A phenylalanine flanked by threonine and tyrosine marks one strand of the binding site on our target, a bacterial BppU N-terminal domain-containing protein. A 65-residue minibinder meets this site with two strands, a helix and several loops. All structures and binding effects described here are computed, and none is measured.

Target sequence: MPANEIHVDDVGTKVLVTVKDGTAAVNVSAATAEGAKQIIIKKPTKDTMTKTAVFNSDGTDGKIYYTIVSGDFDEAGTYKIQGKVVISDGTFYTDIQSFKVHRNL

Starting binder: QKANLVFYIIFIDPDGEVVVMFPLRARPAEEYGPIDDDKNVDPPREPSEAERAEMLRAIRELLAQ

Structure prediction before any mutation:
């Protein structure tokens, strides 16, 4: 597979979210409530995926991730992604970014 | 509110190679809803060389676990 591309039916891709304040990691260890760590992925035509992320360690490093499984990247096209964290300062959503998932031939 | 919060969203393939990297701002929920094209306020900026290096270090730390 070419590097730097995502293809339909890829599995095992990690989606890592790192939260920073300037250069400092933000301690997100308090984000333990249901829905406090989400990765939201809108498919081109299918249902939006709202996935529960897990701490990379214990949250003190500001890192959470989700690992892509079968069925997640099941459509080629332009997807959109947004992160959500609930921390002591409040609920935060990232800006929305698009990325492409390429068809296999 | 913490206007300086930056989220790095990084896609890493099973071989540990970076596929996509986004340095995105985070905003309080009252300014920003769930994923919605009409609510996309600003496009993400290109990361600086220093930010790219920091993100690559973060990826290597993840993979070393």

Each candidate carries substitutions in the binder and is compared with the template, the best design so far.

## Val6→Ser and Tyr8→Phe

Problem: On the binder's first strand, Val6 and Tyr8 make backbone hydrogen bonds to target Lys20 and Thr18, respectively, and Tyr8 also leans on Lys20. Does a candidate with Val6→Ser and Tyr8→Phe gain or lose affinity?

Solution: Neither, by prediction, so the template stays. Phe8 loses the Lys20 contact, but both hydrogen bonds survive, probably because they need no particular side chain.

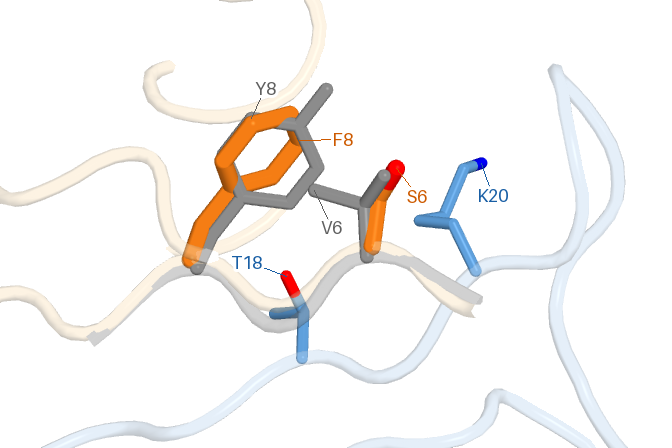
Val6→Ser and Tyr8→Phe beside target Thr18 and Lys20, with old side chains gray, new ones orange and target residues blue. Only one of the repeated predictions is pictured each time, with dashes for its possible hydrogen bonds; the text counts only contacts that most of the models share.

## Phe7→Met

Problem: The intervening Phe7 nestles among target Val17, Val19, Val85 and Thr94. What should we expect from Phe7→Met?

Solution: Predicted binding is comparable, and Phe7 stays. Methionine keeps those contacts and adds target Phe92, suggesting that a flexible hydrophobic chain can stand in for the ring.

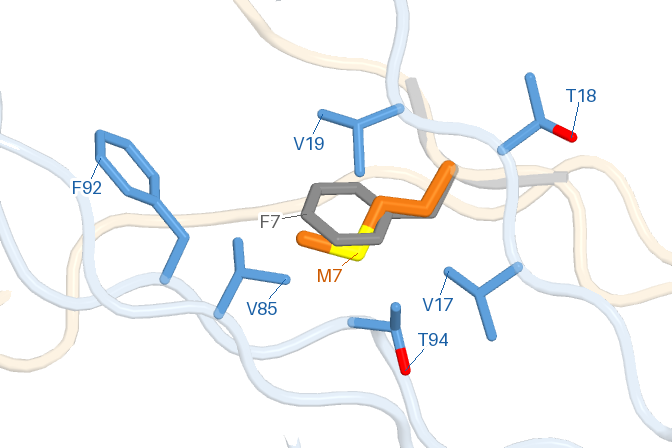
Phe7→Met among target Val17, Val19, Val85, Phe92 and Thr94.

## Asp42→Val and Leu62→Phe

Problem: Loop residue Asp42 has no lasting target partner, while helix residue Leu62 touches target Leu16. Is Asp42→Val with Leu62→Phe an upgrade or a downgrade?

Solution: A large predicted upgrade, and the new template. Val42 rests against target Asp95 and pairs its backbone with Ile96. Phe62 spans target Lys14, Leu16, Asn56 and Tyr65. The larger ring and the removal of a negative charge near Asp95 may both help.

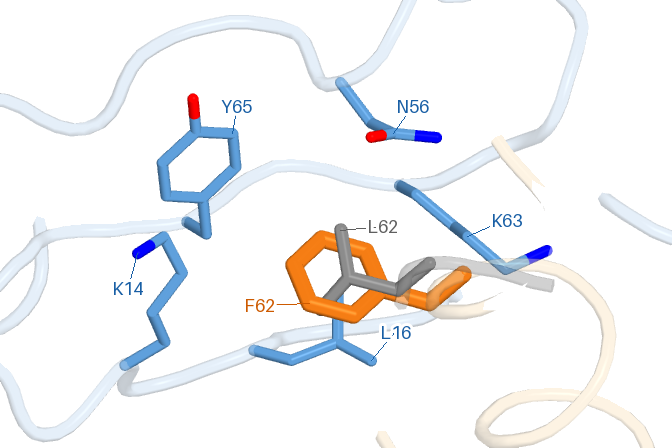
Leu62→Phe beside target Lys14, Leu16, Asn56 and Tyr65.

## Phe7→Tyr and Ala29→Arg

Problem: Phe7 occupies the target's valine cluster, and loop residue Ala29 touches target Thr91 and Tyr93. How do Phe7→Tyr and Ala29→Arg change affinity?

Solution: They lower predicted affinity and are dropped. Tyr7 keeps the same neighbors, while Arg29 retains a backbone bond to Thr91 but stops packing against it. Burying a hydroxyl among valines may be costly, though either substitution could be responsible.

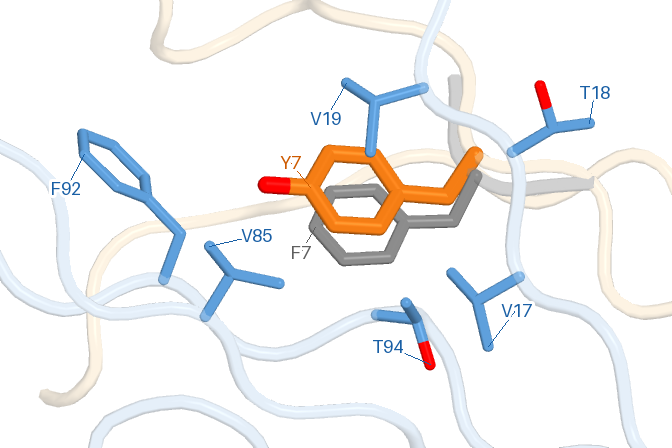
Phe7→Tyr among target Val17, Val19, Val85 and Thr94.

## Ile12→His and Leu24→Ser

Problem: First-strand Ile12 pairs with target Lys14 and touches Leu16. Second-strand Leu24 lies against target Thr94 and Gln97. Would Ile12→His with Leu24→Ser hurt the binder's grip?

Solution: Yes, predicted binding is far weaker, and the template stays. The binder cannot be placed reliably, so new contacts are unknown. Losing hydrophobic packing on both strands is a plausible cause.

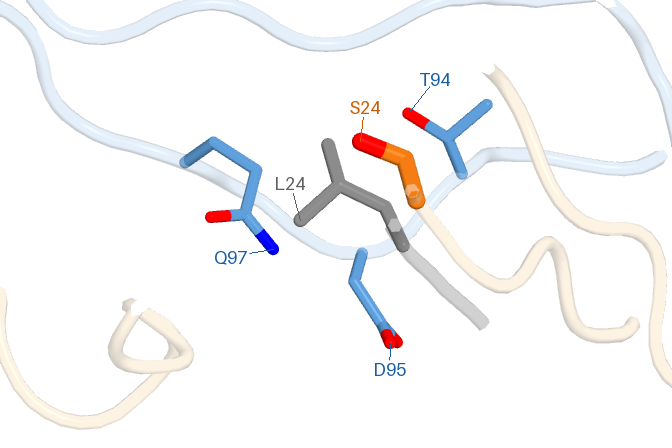
Leu24→Ser with target Thr94, Asp95 and Gln97.

## Asp13→Leu and Ala58→Asp

Problem: Loop residue Asp13 grazes target Thr13, and helix residue Ala58 touches target Thr18. Tighter or looser after Asp13→Leu and Ala58→Asp?

Solution: Tighter in the model, and both carry forward. Leu13 still only grazes Thr13, whereas Asp58 hydrogen-bonds to Thr18 and forms salt bridges with target Lys20 and Lys63. That charge pairing is the likelier explanation, although neither substitution is tested alone.

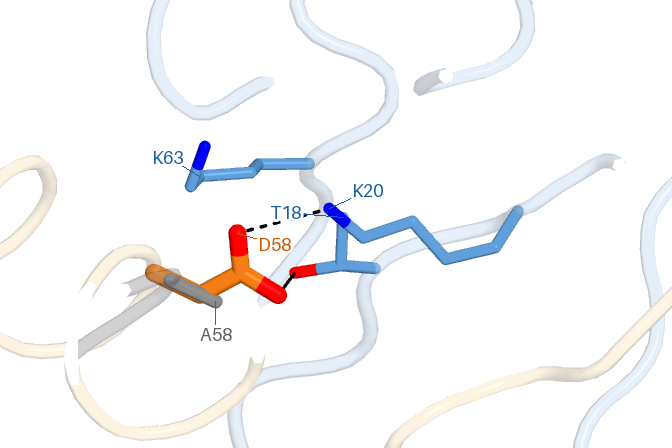
Ala58→Asp beside target Thr18, Lys20 and Lys63.

## Phe7→Arg and Tyr8→Phe

Problem: Phe7 sits among the target's valines, and Tyr8 against its Lys20. Do Phe7→Arg and Tyr8→Phe bring a gain or a loss of affinity?

Solution: A large predicted loss, so neither is kept. The binder shifts, leaving Arg7 brushing target Gln97 and Phe8 against target Phe99. Since an earlier candidate tolerates Phe8, the likely problem is a charge in the hydrophobic cluster.

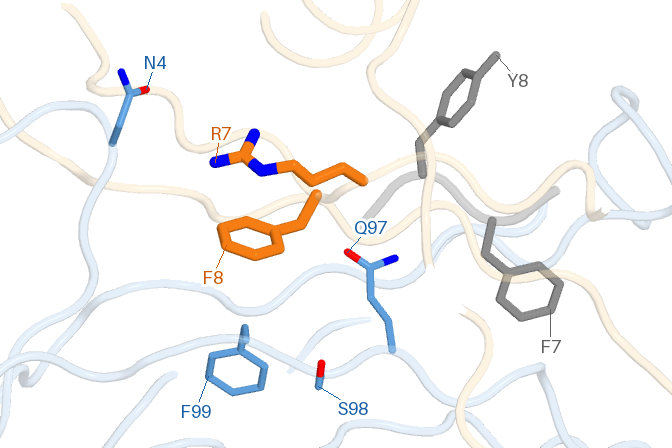
Phe7→Arg and Tyr8→Phe near target Gln97 and Phe99, with the old binder laid onto the new pose.

## Leu5→Arg and Pro14→Val

Problem: First-strand Leu5 touches target Asp21 and Phe92, and loop residue Pro14 meets target Gly12. What is the expected effect of Leu5→Arg with Pro14→Val?

Solution: Modelled binding is impaired, and the template stands. Val14 still meets Gly12, but Arg5 turns to target Val26 and a salt bridge with Asp89. That bridge may not repay the lost Phe92 packing, and removing proline could also loosen the loop.

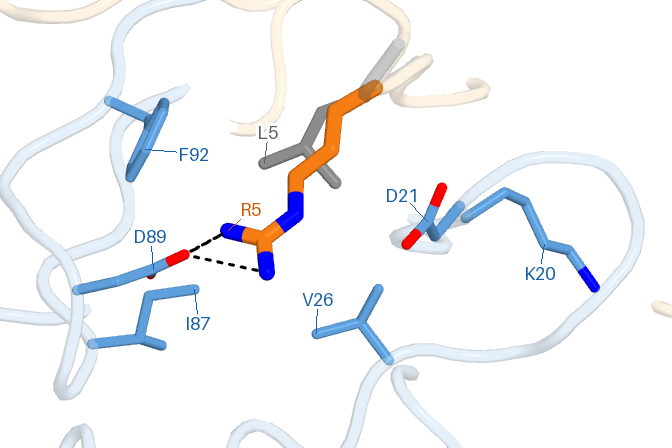
Leu5→Arg near target Asp21, Val26, Asp89 and Phe92.

## Val18→Glu

Problem: Loop residue Val18 makes only glancing contact with target Asn4. Is Val18→Glu an upgrade or a downgrade?

Solution: A predicted downgrade, so it is dropped. Glu18 brushes target Asn4 and Glu5, and binder Glu17 loses its contact with that asparagine. Repulsion among the glutamates may be responsible.

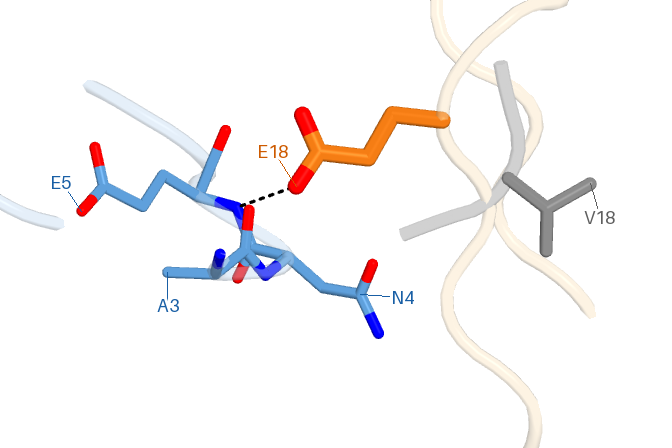
Val18→Glu near target Ala3, Asn4 and Glu5.

## Val18→Ala

Problem: The same valine, at the fringe of target Asn4, now shrinks. How does Val18→Ala change affinity?

Solution: Computed affinity is about the same, and Val18 stays. Alanine makes no persistent target contact, suggesting that packing here matters little.

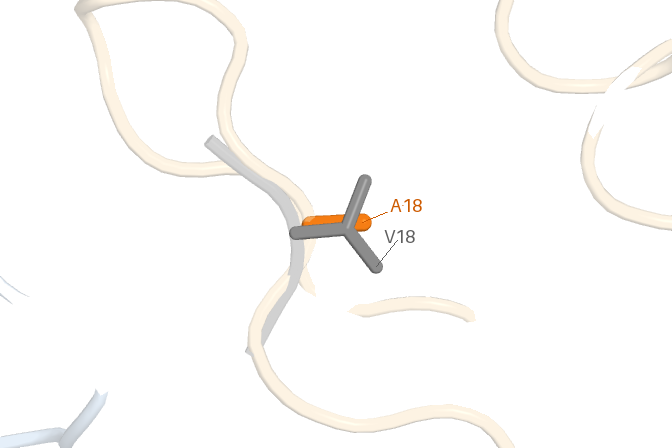
Val18→Ala, with no target residue close enough to draw.

## Lys2→Phe

Problem: In the binder's opening loop, Lys2 scarcely reaches target Asp89 and Phe92. Would Lys2→Phe hurt the grip?

Solution: No, it improves predicted binding and joins the template. Phe2 settles against target Asp21, Val26, Ile87, Asp89 and Phe92, while binder Ala3 and Asn4 gain backbone hydrogen bonds. The ring probably anchors the loop on a partly hydrophobic patch.

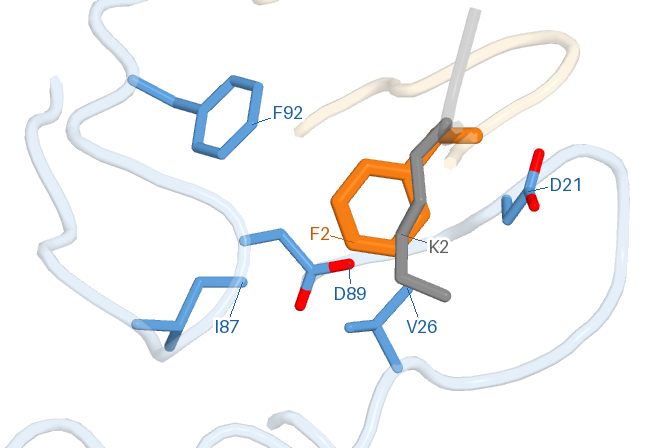
Lys2→Phe among target Asp21, Val26, Ile87, Asp89 and Phe92.

## Phe11→Tyr and Tyr32→Lys

Problem: First-strand Phe11 is surrounded by target Ile6, Thr13, Val15, Ile81 and Phe99. Loop residue Tyr32 lies along target Tyr93 to Asp95, hydrogen-bonding to the latter. Tighter or looser after Phe11→Tyr and Tyr32→Lys?

Solution: Far looser by prediction, so both are discarded. Tyr11 leaves the pocket for target Met1 and Pro2, and Lys32 keeps only Tyr93. The pocket may reject a hydroxyl, but the lost Asp95 bonds could matter too.

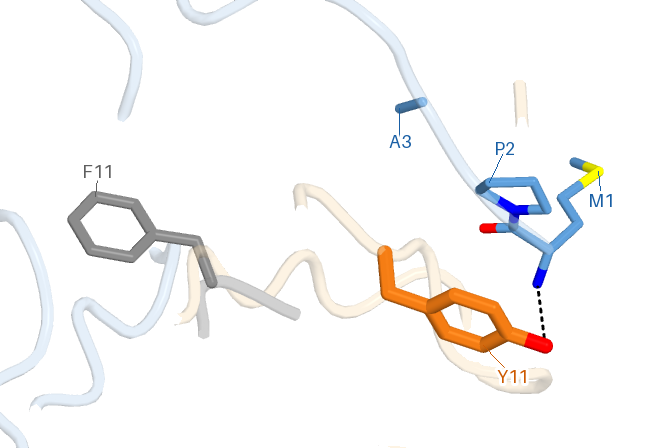
Phe11→Tyr near target Met1, Pro2 and Ala3, with the old binder laid onto the new pose.

## Phe62→Arg

Problem: From the helix, Phe62 covers target Lys14, Leu16, Asn56 and Tyr65. Does the Phe62→Arg candidate gain or lose affinity?

Solution: It loses heavily in the model, and Phe62 stays. Arginine merely skims Asn56, and binder Asp58 loses its bonds to target Thr18 and Lys20. The ring probably helps seat the helix, whereas a positive charge may be unwelcome near Lys14.

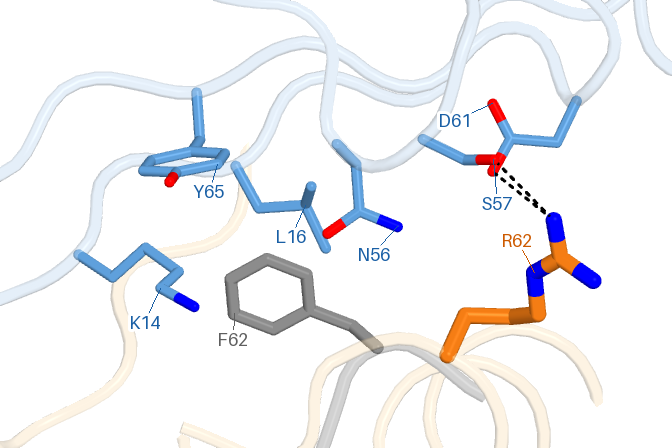
Phe62→Arg near target Lys14, Leu16, Asn56 and Tyr65.

## Asn4→Trp and Ile10→Trp

Problem: Binder loop residue Asn4 bonds through its backbone to target Asp21 and Gly22. First-strand Ile10 pairs with and rests on target Leu16. What should we expect from Asn4→Trp with Ile10→Trp?

Solution: Predicted binding is greatly impaired, and neither is kept. Both positions retain their contacts, though binder Phe11 loses target Thr13. The contacts do not explain so large a drop.

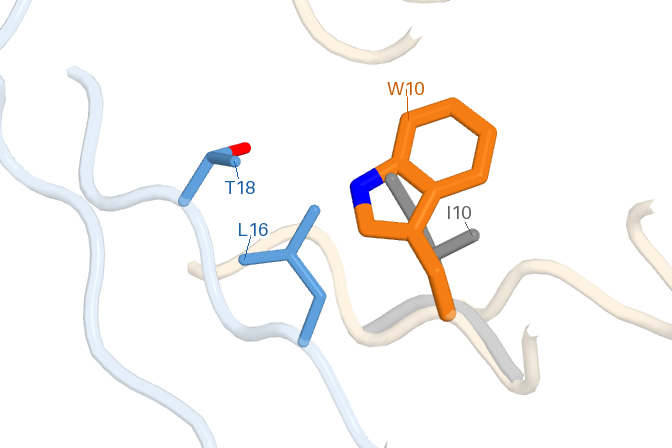
Ile10→Trp beside target Leu16 and Thr18.

## Tyr8→Thr

Problem: Tyr8 pairs with target Thr18 and leans on Lys20. Is Tyr8→Thr an upgrade or a downgrade?

Solution: A computed downgrade, so Tyr8 stays. Threonine keeps the backbone bond and loses Lys20, but so does the tolerated phenylalanine. Here binder Ile10 also stops packing against target Leu16, and binder Asp58 loses its Thr18 hydrogen bond, hinting that a ring supports neighboring contacts.

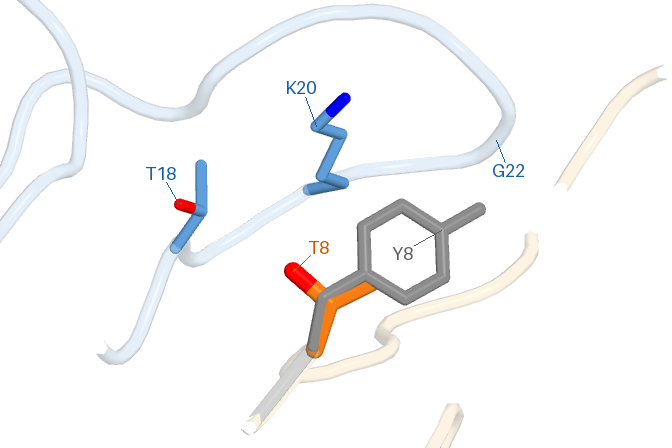
Tyr8→Thr beside target Thr18, Lys20 and Gly22.

## Arg25→Asn

Problem: Second-strand Arg25 holds target Asp95 through both a backbone hydrogen bond and a salt bridge. How does Arg25→Asn change affinity?

Solution: Predicted affinity holds about steady, and the template stays. Only the backbone bond remains. The bridge may be dispensable because binder Arg27 also pairs with Asp95.

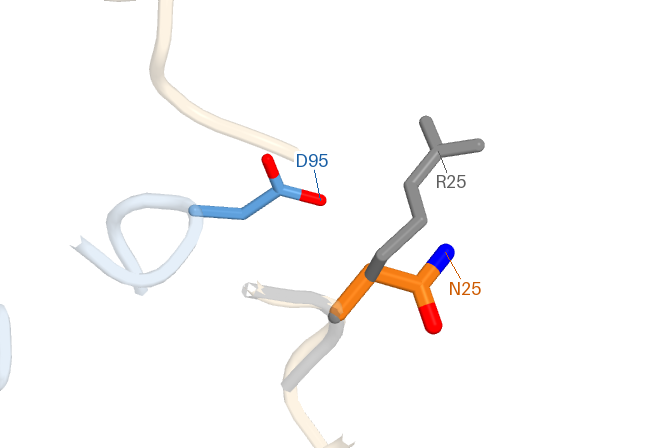
Arg25→Asn beside target Asp95.

## What this target wants

The best design carries Lys2→Phe, Asp13→Leu, Asp42→Val, Ala58→Asp and Leu62→Phe. It has a confidently modelled interface and is predicted to bind far better than the start.

Final binder: QFANLVFYIIFILPDGEVVVMFPLRARPAEEYGPIDDDKNVVPPREPSEAERAEMLRDIREFLAQ

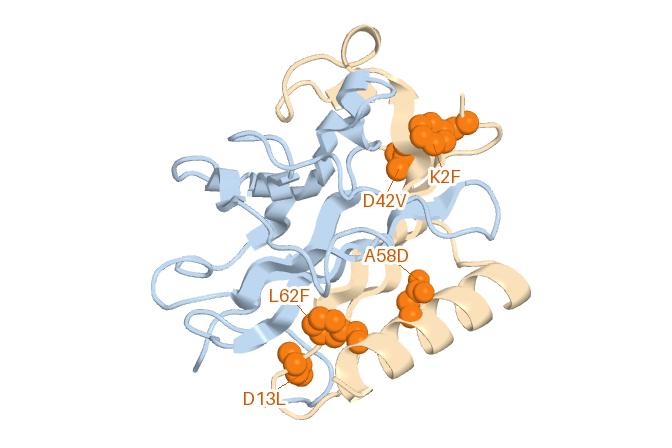
The final complex, with the target pale blue, the binder pale orange and side chains that differ from the start as orange spheres.

The predictions favor two binder strands that pair with the target's backbone and supply hydrophobic side chains: phenylalanine or methionine at position 7, and probably Phe11, Ile12 and Leu24. They also favor phenylalanine at binder positions 2 and 62 and an aromatic ring at 8. Binder Val42 beside target Ile96 and binder Asp58 between two target lysines look useful, though each arrives with a second substitution.

The predictions disfavor arginine at 62, glutamate at 18 and threonine at 8. Paired substitutions also caution against a hydroxyl or charge in the pockets around binder positions 7 and 11, polar replacements at 12 and 24, and tryptophans at 4 and 10.